A loop histidine, flanked by a leucine and a glutamine, marks this site on a Rieske domain-containing protein from Pseudomonadota, the target of a 92-residue helical minibinder. All structures and changes in binding described here are computed, not measured in the lab.

Target sequence: MTWHPAASADLNGKTMLGVEIAGRDIALCKVGDAVFATGNICTHQHAYMTDGYLEDGCIECPLHQAVFDVKTGEVLDGPAREPLPVYPVKMAEGQVWVELPD

Starting binder: SRAERLDFLREYEEFRRVLARYEGGPLTEAQRRLVRENPAEVRAFGKFLRFAFIVLEDEPERVGFSEETRQAMLADVYRGRDKYNEIREVLR

A model of the two together, with the target as the first chain:
Amino acid sequence: MTWHPAASADLNGKTMLGVEIAGRDIALCKVGDAVFATGNICTHQHAYMTDGYLEDGCIECPLHQAVFDVKTGEVLDGPAREPLPVYPVKMAEGQVWVELPD
Amino acid sequence: SRAERLDFLREYEEFRRVLARYEGGPLTEAQRRLVRENPAEVRAFGKFLRFAFIVLEDEPERVGFSEETRQAMLADVYRGRDKYNEIREVLR
């Protein structure tokens, strides 16, 4: 597990930001003052989660509208059946950092 | 099952009525106001899209529509999905 700088703390003024870090597609999601990190590939079919919609800590895929909790990665409504991976986040030095497997 | 088919058809008719309110090109200002005033309707619309993708694409044998019927309904569902994504932008 290694910490990686992922984005500026304000996510470039956005509520969601997709980044690629160490070969992984990561979705950064702002909920209130907190930032959460999930995988950015929908577990139902290949689509970027950050092309969808984030509301009240729930992210919705744009392809088939599967809904996930950004804090836990749990599927809240189908058609997806498997959770998104989630990663630890910290804020330091004006940046969002994400801890990823080696 | 027959009960699942009838339930799906009832929800599909409601979905079509909602979709008709927003079709006809880019959302007008009146339509955008309707979206903002009716968030529960927007949630129900999205909930039906999820149900429809399960029933018509992922598990089509579950209710057993003919291929012709399934494809006709999917065409409506994909049109609805595209409009729904446009509608969701209003609520951002």

The binder meets the target mainly through helices 3 and 4. Each round makes substitutions in the parent, the best design so far.

## Round 1

What does Glu23→Arg do in a binder loop?

It comes out ahead in the prediction and is kept. Neither side chain makes steady contact with the target, so the contacts do not explain the gain.

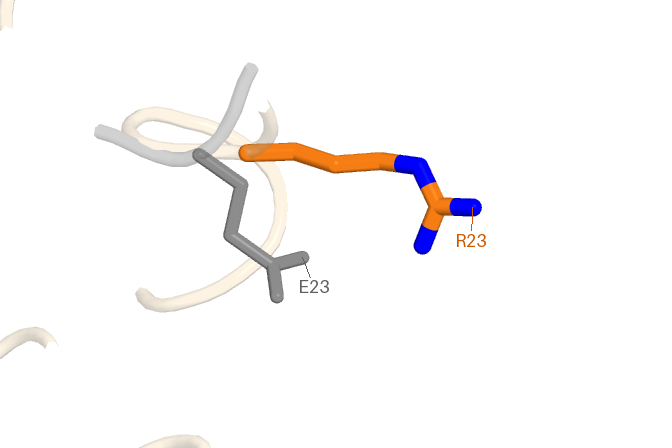
Glu23→Arg, with the old side chain gray and the new orange; target residues, blue in close-ups, are too distant to appear. The close-ups each come from a single predicted structure, whose polar contacts are dashed; the discussion ignores those that don't recur across predictions.

## Round 2

How do Ser1→Gly, Arg32→Ala and Ile54→Val fare together?

Predicted binding is improved, and this becomes the parent. Binder positions 1 and 32 have no steady target partner. On helix 3, the smaller valine rests against target Pro79 as isoleucine did, while binder Tyr78 gains packing against target His64. The surfaces may fit better, but no single substitution can take the credit.

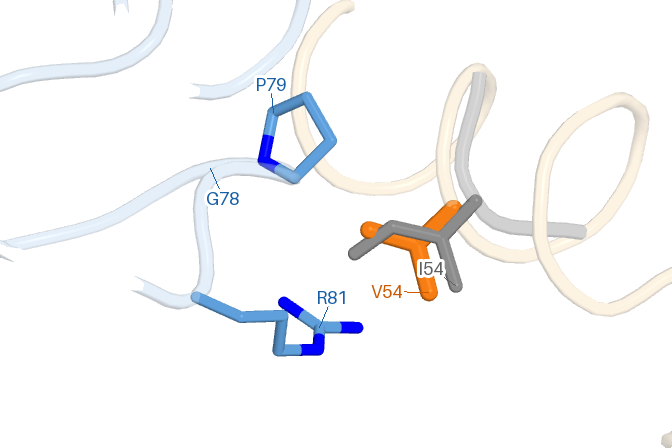
Ile54→Val beside target Gly78, Pro79 and Arg81.

## Round 3

What about Arg2→Leu, Phe51→Lys and Gln71→Ala?

The calculation favors the set, which is carried forward. These positions, on helices 1, 3 and 4, lack lasting target contacts before and after, leaving the reason open.

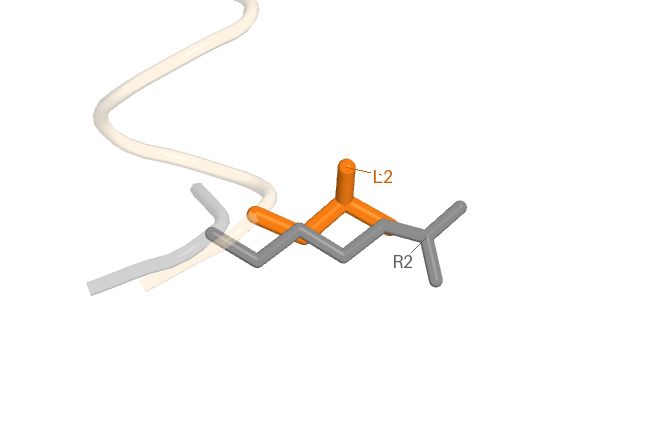
Arg2→Leu, with no target residue nearby.

## Round 4

What happens with Phe53→Leu on helix 3?

It is predicted to be very harmful, and the parent stays. The phenylalanine lies against target His64; with leucine, the binder cannot be placed reliably. A flat aromatic ring probably suits the histidine better than a branched side chain.

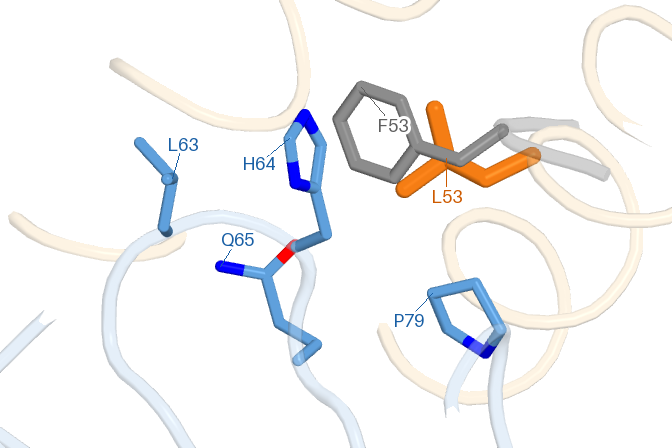
Phe53→Leu near target Leu63, His64, Gln65 and Pro79.

## Round 5

Where do Arg50→Asn, Val54→Met and Tyr84→Phe leave the design?

Far behind in the prediction, with no dependable binding arrangement. In the parent, Arg50 on helix 3 forms salt bridges with target Glu60 and Asp77, Val54 touches target Pro79, and Tyr84 hydrogen-bonds to target Glu60. Losing both the charge and the hydroxyl plausibly leaves that acidic patch without partners.

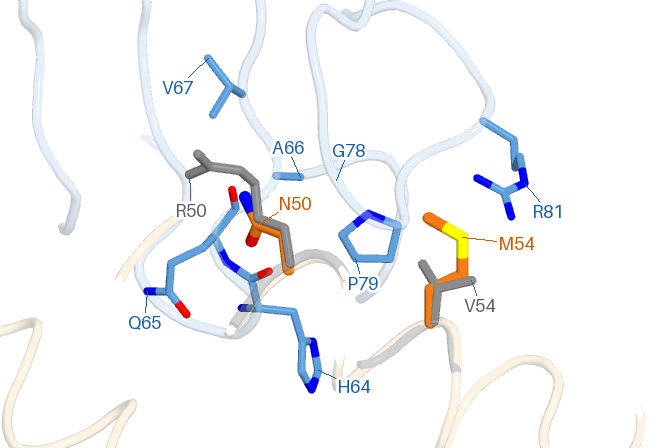
Arg50→Asn and Val54→Met, laid onto the parent's pose, near target Gln65, Val67 and Pro79.

## Round 6

What follows from Arg50→His, Glu59→Trp and Glu89→Ile?

Predicted binding is sharply reduced, and the binder's placement becomes uncertain. Histidine, shorter and mostly neutral, is unlikely to replace Arg50's salt bridges, and tryptophan cannot reproduce the one between the binder's loop residue Glu59 and target Arg81. Binder Glu89 only grazes target Tyr53 in the parent.

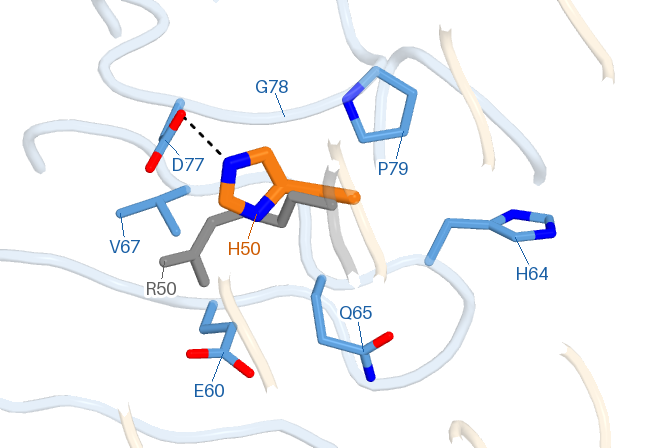
Arg50→His among target Glu60, Gln65, Val67 and Asp77.

## Round 7

How does Arg81→Gln on binder helix 4 fare?

The calculation strongly disfavors it and finds no convincing complex. The arginine hydrogen-bonds to the backbone of target Leu63. Glutamine can also donate hydrogen bonds, but may lack the reach or charge needed here.

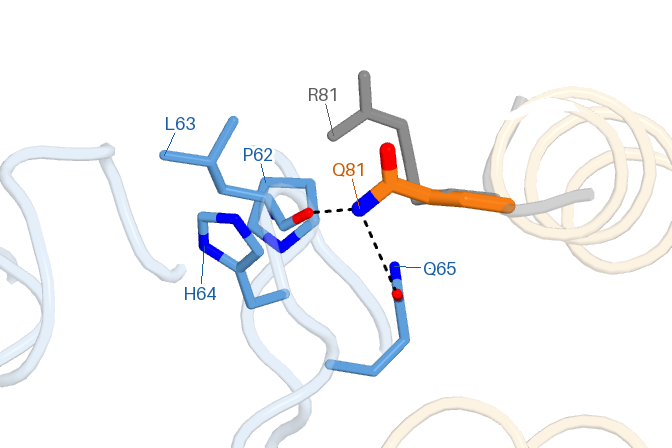
Binder Arg81→Gln beside target Pro62, Leu63, His64 and Gln65.

## Round 8

What is the effect of Leu49→Glu, Val54→Ile and Tyr78→Phe?

They are predicted to be highly deleterious, leaving the docking unresolved. Glutamate puts a charge where Leu49 nestles against target Gln65, and phenylalanine lacks the hydroxyl that Tyr78 offers target His64. Either seems a likelier cause than isoleucine, which sits against target Pro79 in the starting design.

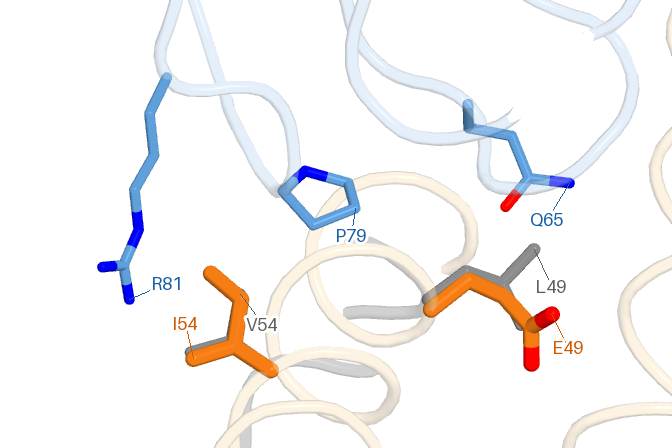
Val54→Ile and Leu49→Glu with target Gln65, Pro79 and Arg81.

## Round 9

What does Glu11→Gln do on helix 1?

It is predicted to be neutral and is not kept. Neither residue steadily engages the target, consistent with this charge mattering little.

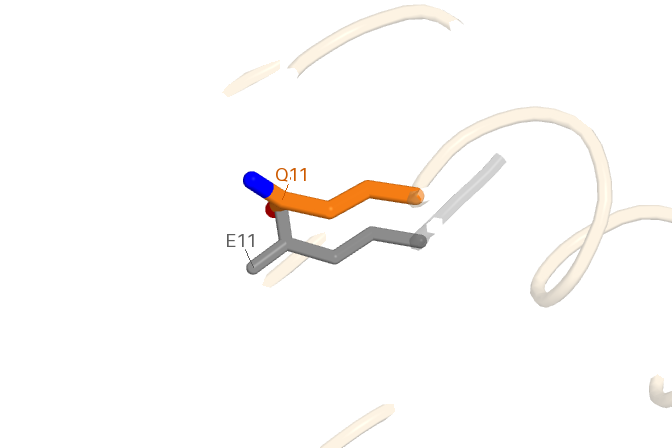
Glu11→Gln, with no target residue close enough to draw.

## Round 10

How do Glu59→Leu, Arg88→Trp and Glu89→Leu compare with the parent?

They come out far behind, without a trustworthy predicted complex. On helix 4, Arg88 lies along target Tyr53 and pairs with target Glu55 and Glu60. Tryptophan cannot supply that charge, and Leu59 cannot form a salt bridge with target Arg81. These losses probably outweigh any change at the marginal position 89.

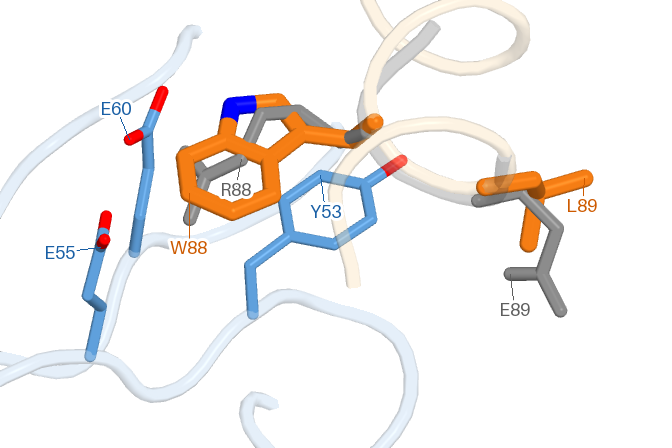
Arg88→Trp and Glu89→Leu near target Tyr53, Glu55 and Glu60.

## Round 11

What if the binder takes Ala52→Leu, Val63→Leu and Arg81→Gln?

Predicted binding is greatly reduced, with no clear placement. Binder positions 52 and 63 have no steady target contacts in the parent. Arg81→Gln, which alters the partner of target Leu63's backbone, could account for the result, as it is enough alone in round 7.

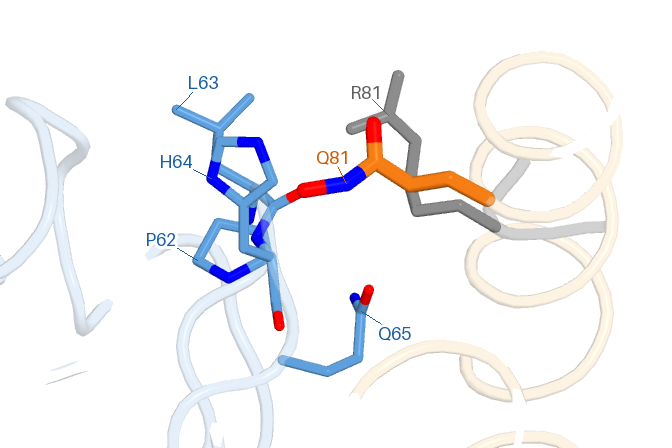
Binder Arg81→Gln facing target Pro62 through Gln65.

## Round 12

What comes of Asp82→Phe on helix 4?

It is heavily disfavored by the calculation, which no longer settles on a complex. Asp82 has no steady target partner, so contacts offer no explanation. A bulky ring might disturb neighboring binder residues such as Arg81 and Asn85.

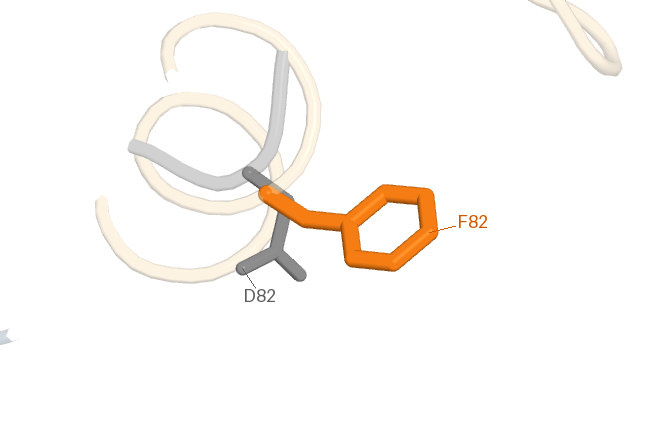
Asp82→Phe, with no target residue in range.

## Round 13

How does the design respond to Tyr84→Asn on helix 4?

It falls far behind in the prediction. Asparagine hydrogen-bonds to target Glu60 and Gln65, and binder Arg81 gains packing against target Leu63 and Gln65. However, the tyrosine's packing against Glu60 and Gln65 is gone, suggesting that hydrogen bonds cannot replace the surface its ring covers.

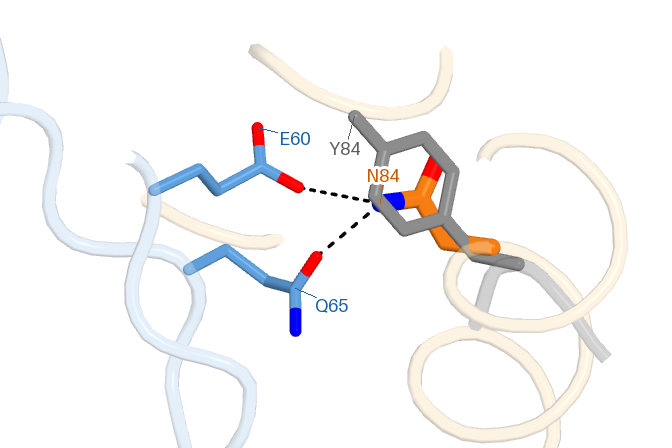
Tyr84→Asn beside target Glu60 and Gln65.

## Round 14

What do Phe53→Asn, Arg88→Lys and Glu89→Asn bring?

The combination is predicted to be very harmful. Lys88 keeps the arginine's partners, Asn89 still skims target Tyr53, and Asn53 meets target His64 and Pro79. Yet binder Leu49 loses target Gln65, and binder Tyr78 loses target His64. Phe53's ring may support those contacts, though this round does not isolate it.

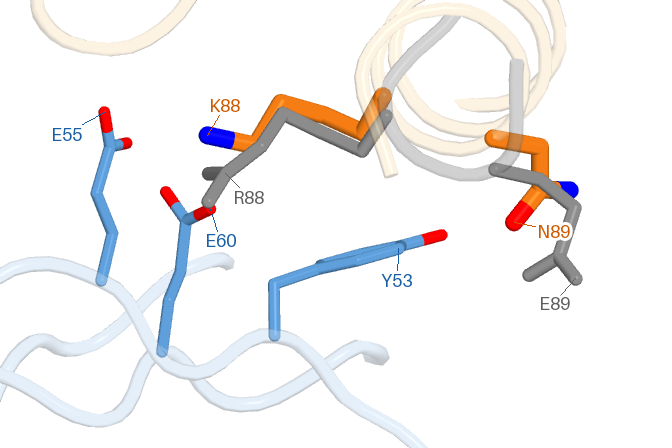
Arg88→Lys and Glu89→Asn near target Tyr53, Glu55 and Glu60.

## Round 15

What results from Arg50→Ser, Phe53→Asn and Tyr84→Arg?

Predicted binding is steeply reduced, and no reliable arrangement emerges. The binder gives up the arginine bridging target Glu60 and Asp77, along with the rings against target His64 and Gln65. A new arginine at 84 apparently cannot compensate.

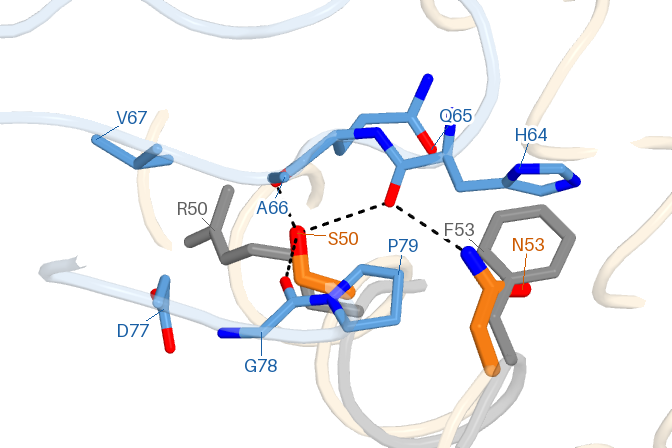
Arg50→Ser and Phe53→Asn near target His64, Gln65, Asp77 and Pro79.

## Round 16

How do Lys47→Ile, Arg50→Ile and Glu89→Ala turn out?

They are predicted to be strongly deleterious, with the binder's position in doubt. In the parent, Lys47 and Arg50 on helix 3 both pair with target Asp77. Facing that acid with hydrocarbon likely costs more than losing Glu89's faint touch on target Tyr53.

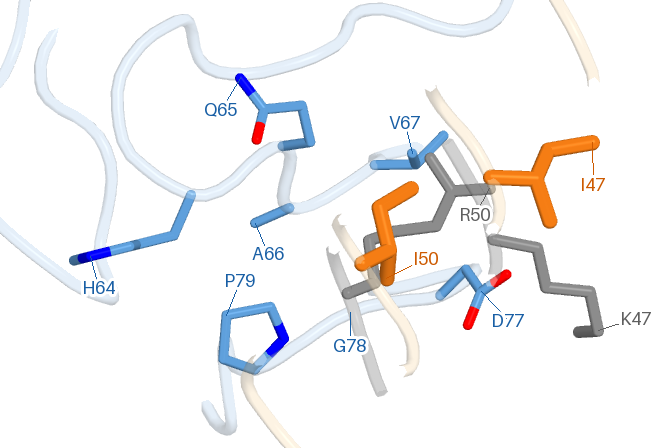
Arg50→Ile and Lys47→Ile near target Gln65, Val67 and Asp77.

## What does this target want?

The best design comes from round 3 and is far ahead of the start in the prediction. It carries Ser1→Gly, Arg2→Leu, Glu23→Arg, Arg32→Ala, Phe51→Lys, Ile54→Val and Gln71→Ala. Its interface is modelled with confidence, though among these substitutions only Val54 steadily touches the target.

Final binder: GLAERLDFLREYEEFRRVLARYRGGPLTEAQARLVRENPAEVRAFGKFLRKAFVVLEDEPERVGFSEETRAAMLADVYRGRDKYNEIREVLR

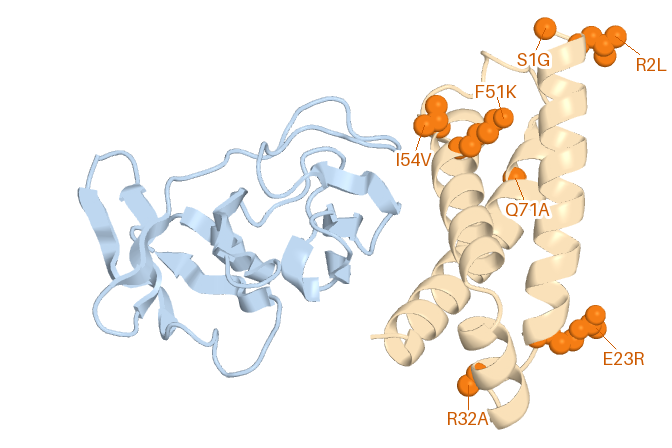
The final complex, with the target pale blue, the binder pale orange and side chains that differ from the start as orange spheres.

The predictions favor long, positive side chains facing the target's acids: binder Lys47 and Arg50 at Asp77, Arg50 and Arg88 at Glu60, and Arg88 at Glu55. They also favor aromatic rings, with binder Phe53 and Tyr78 against target His64, and Tyr84 across target Glu60 and Gln65. Aliphatic Leu49 and Val54 cover target Gln65 and Pro79.

Polar contacts complete the modelled interface. Binder Arg81, Asn85 and Arg92 hydrogen-bond to the target's backbone, while binder Asp58 meets target His44 and Glu59 pairs with target Arg81.

The clearest things to avoid, each disfavored alone, are trading the ring at binder position 53 or 84 for a smaller side chain, shortening binder Arg81 to glutamine, and placing phenylalanine at 82. Removing the salt-bridging residues is also disfavored, although that evidence comes only from combined substitutions.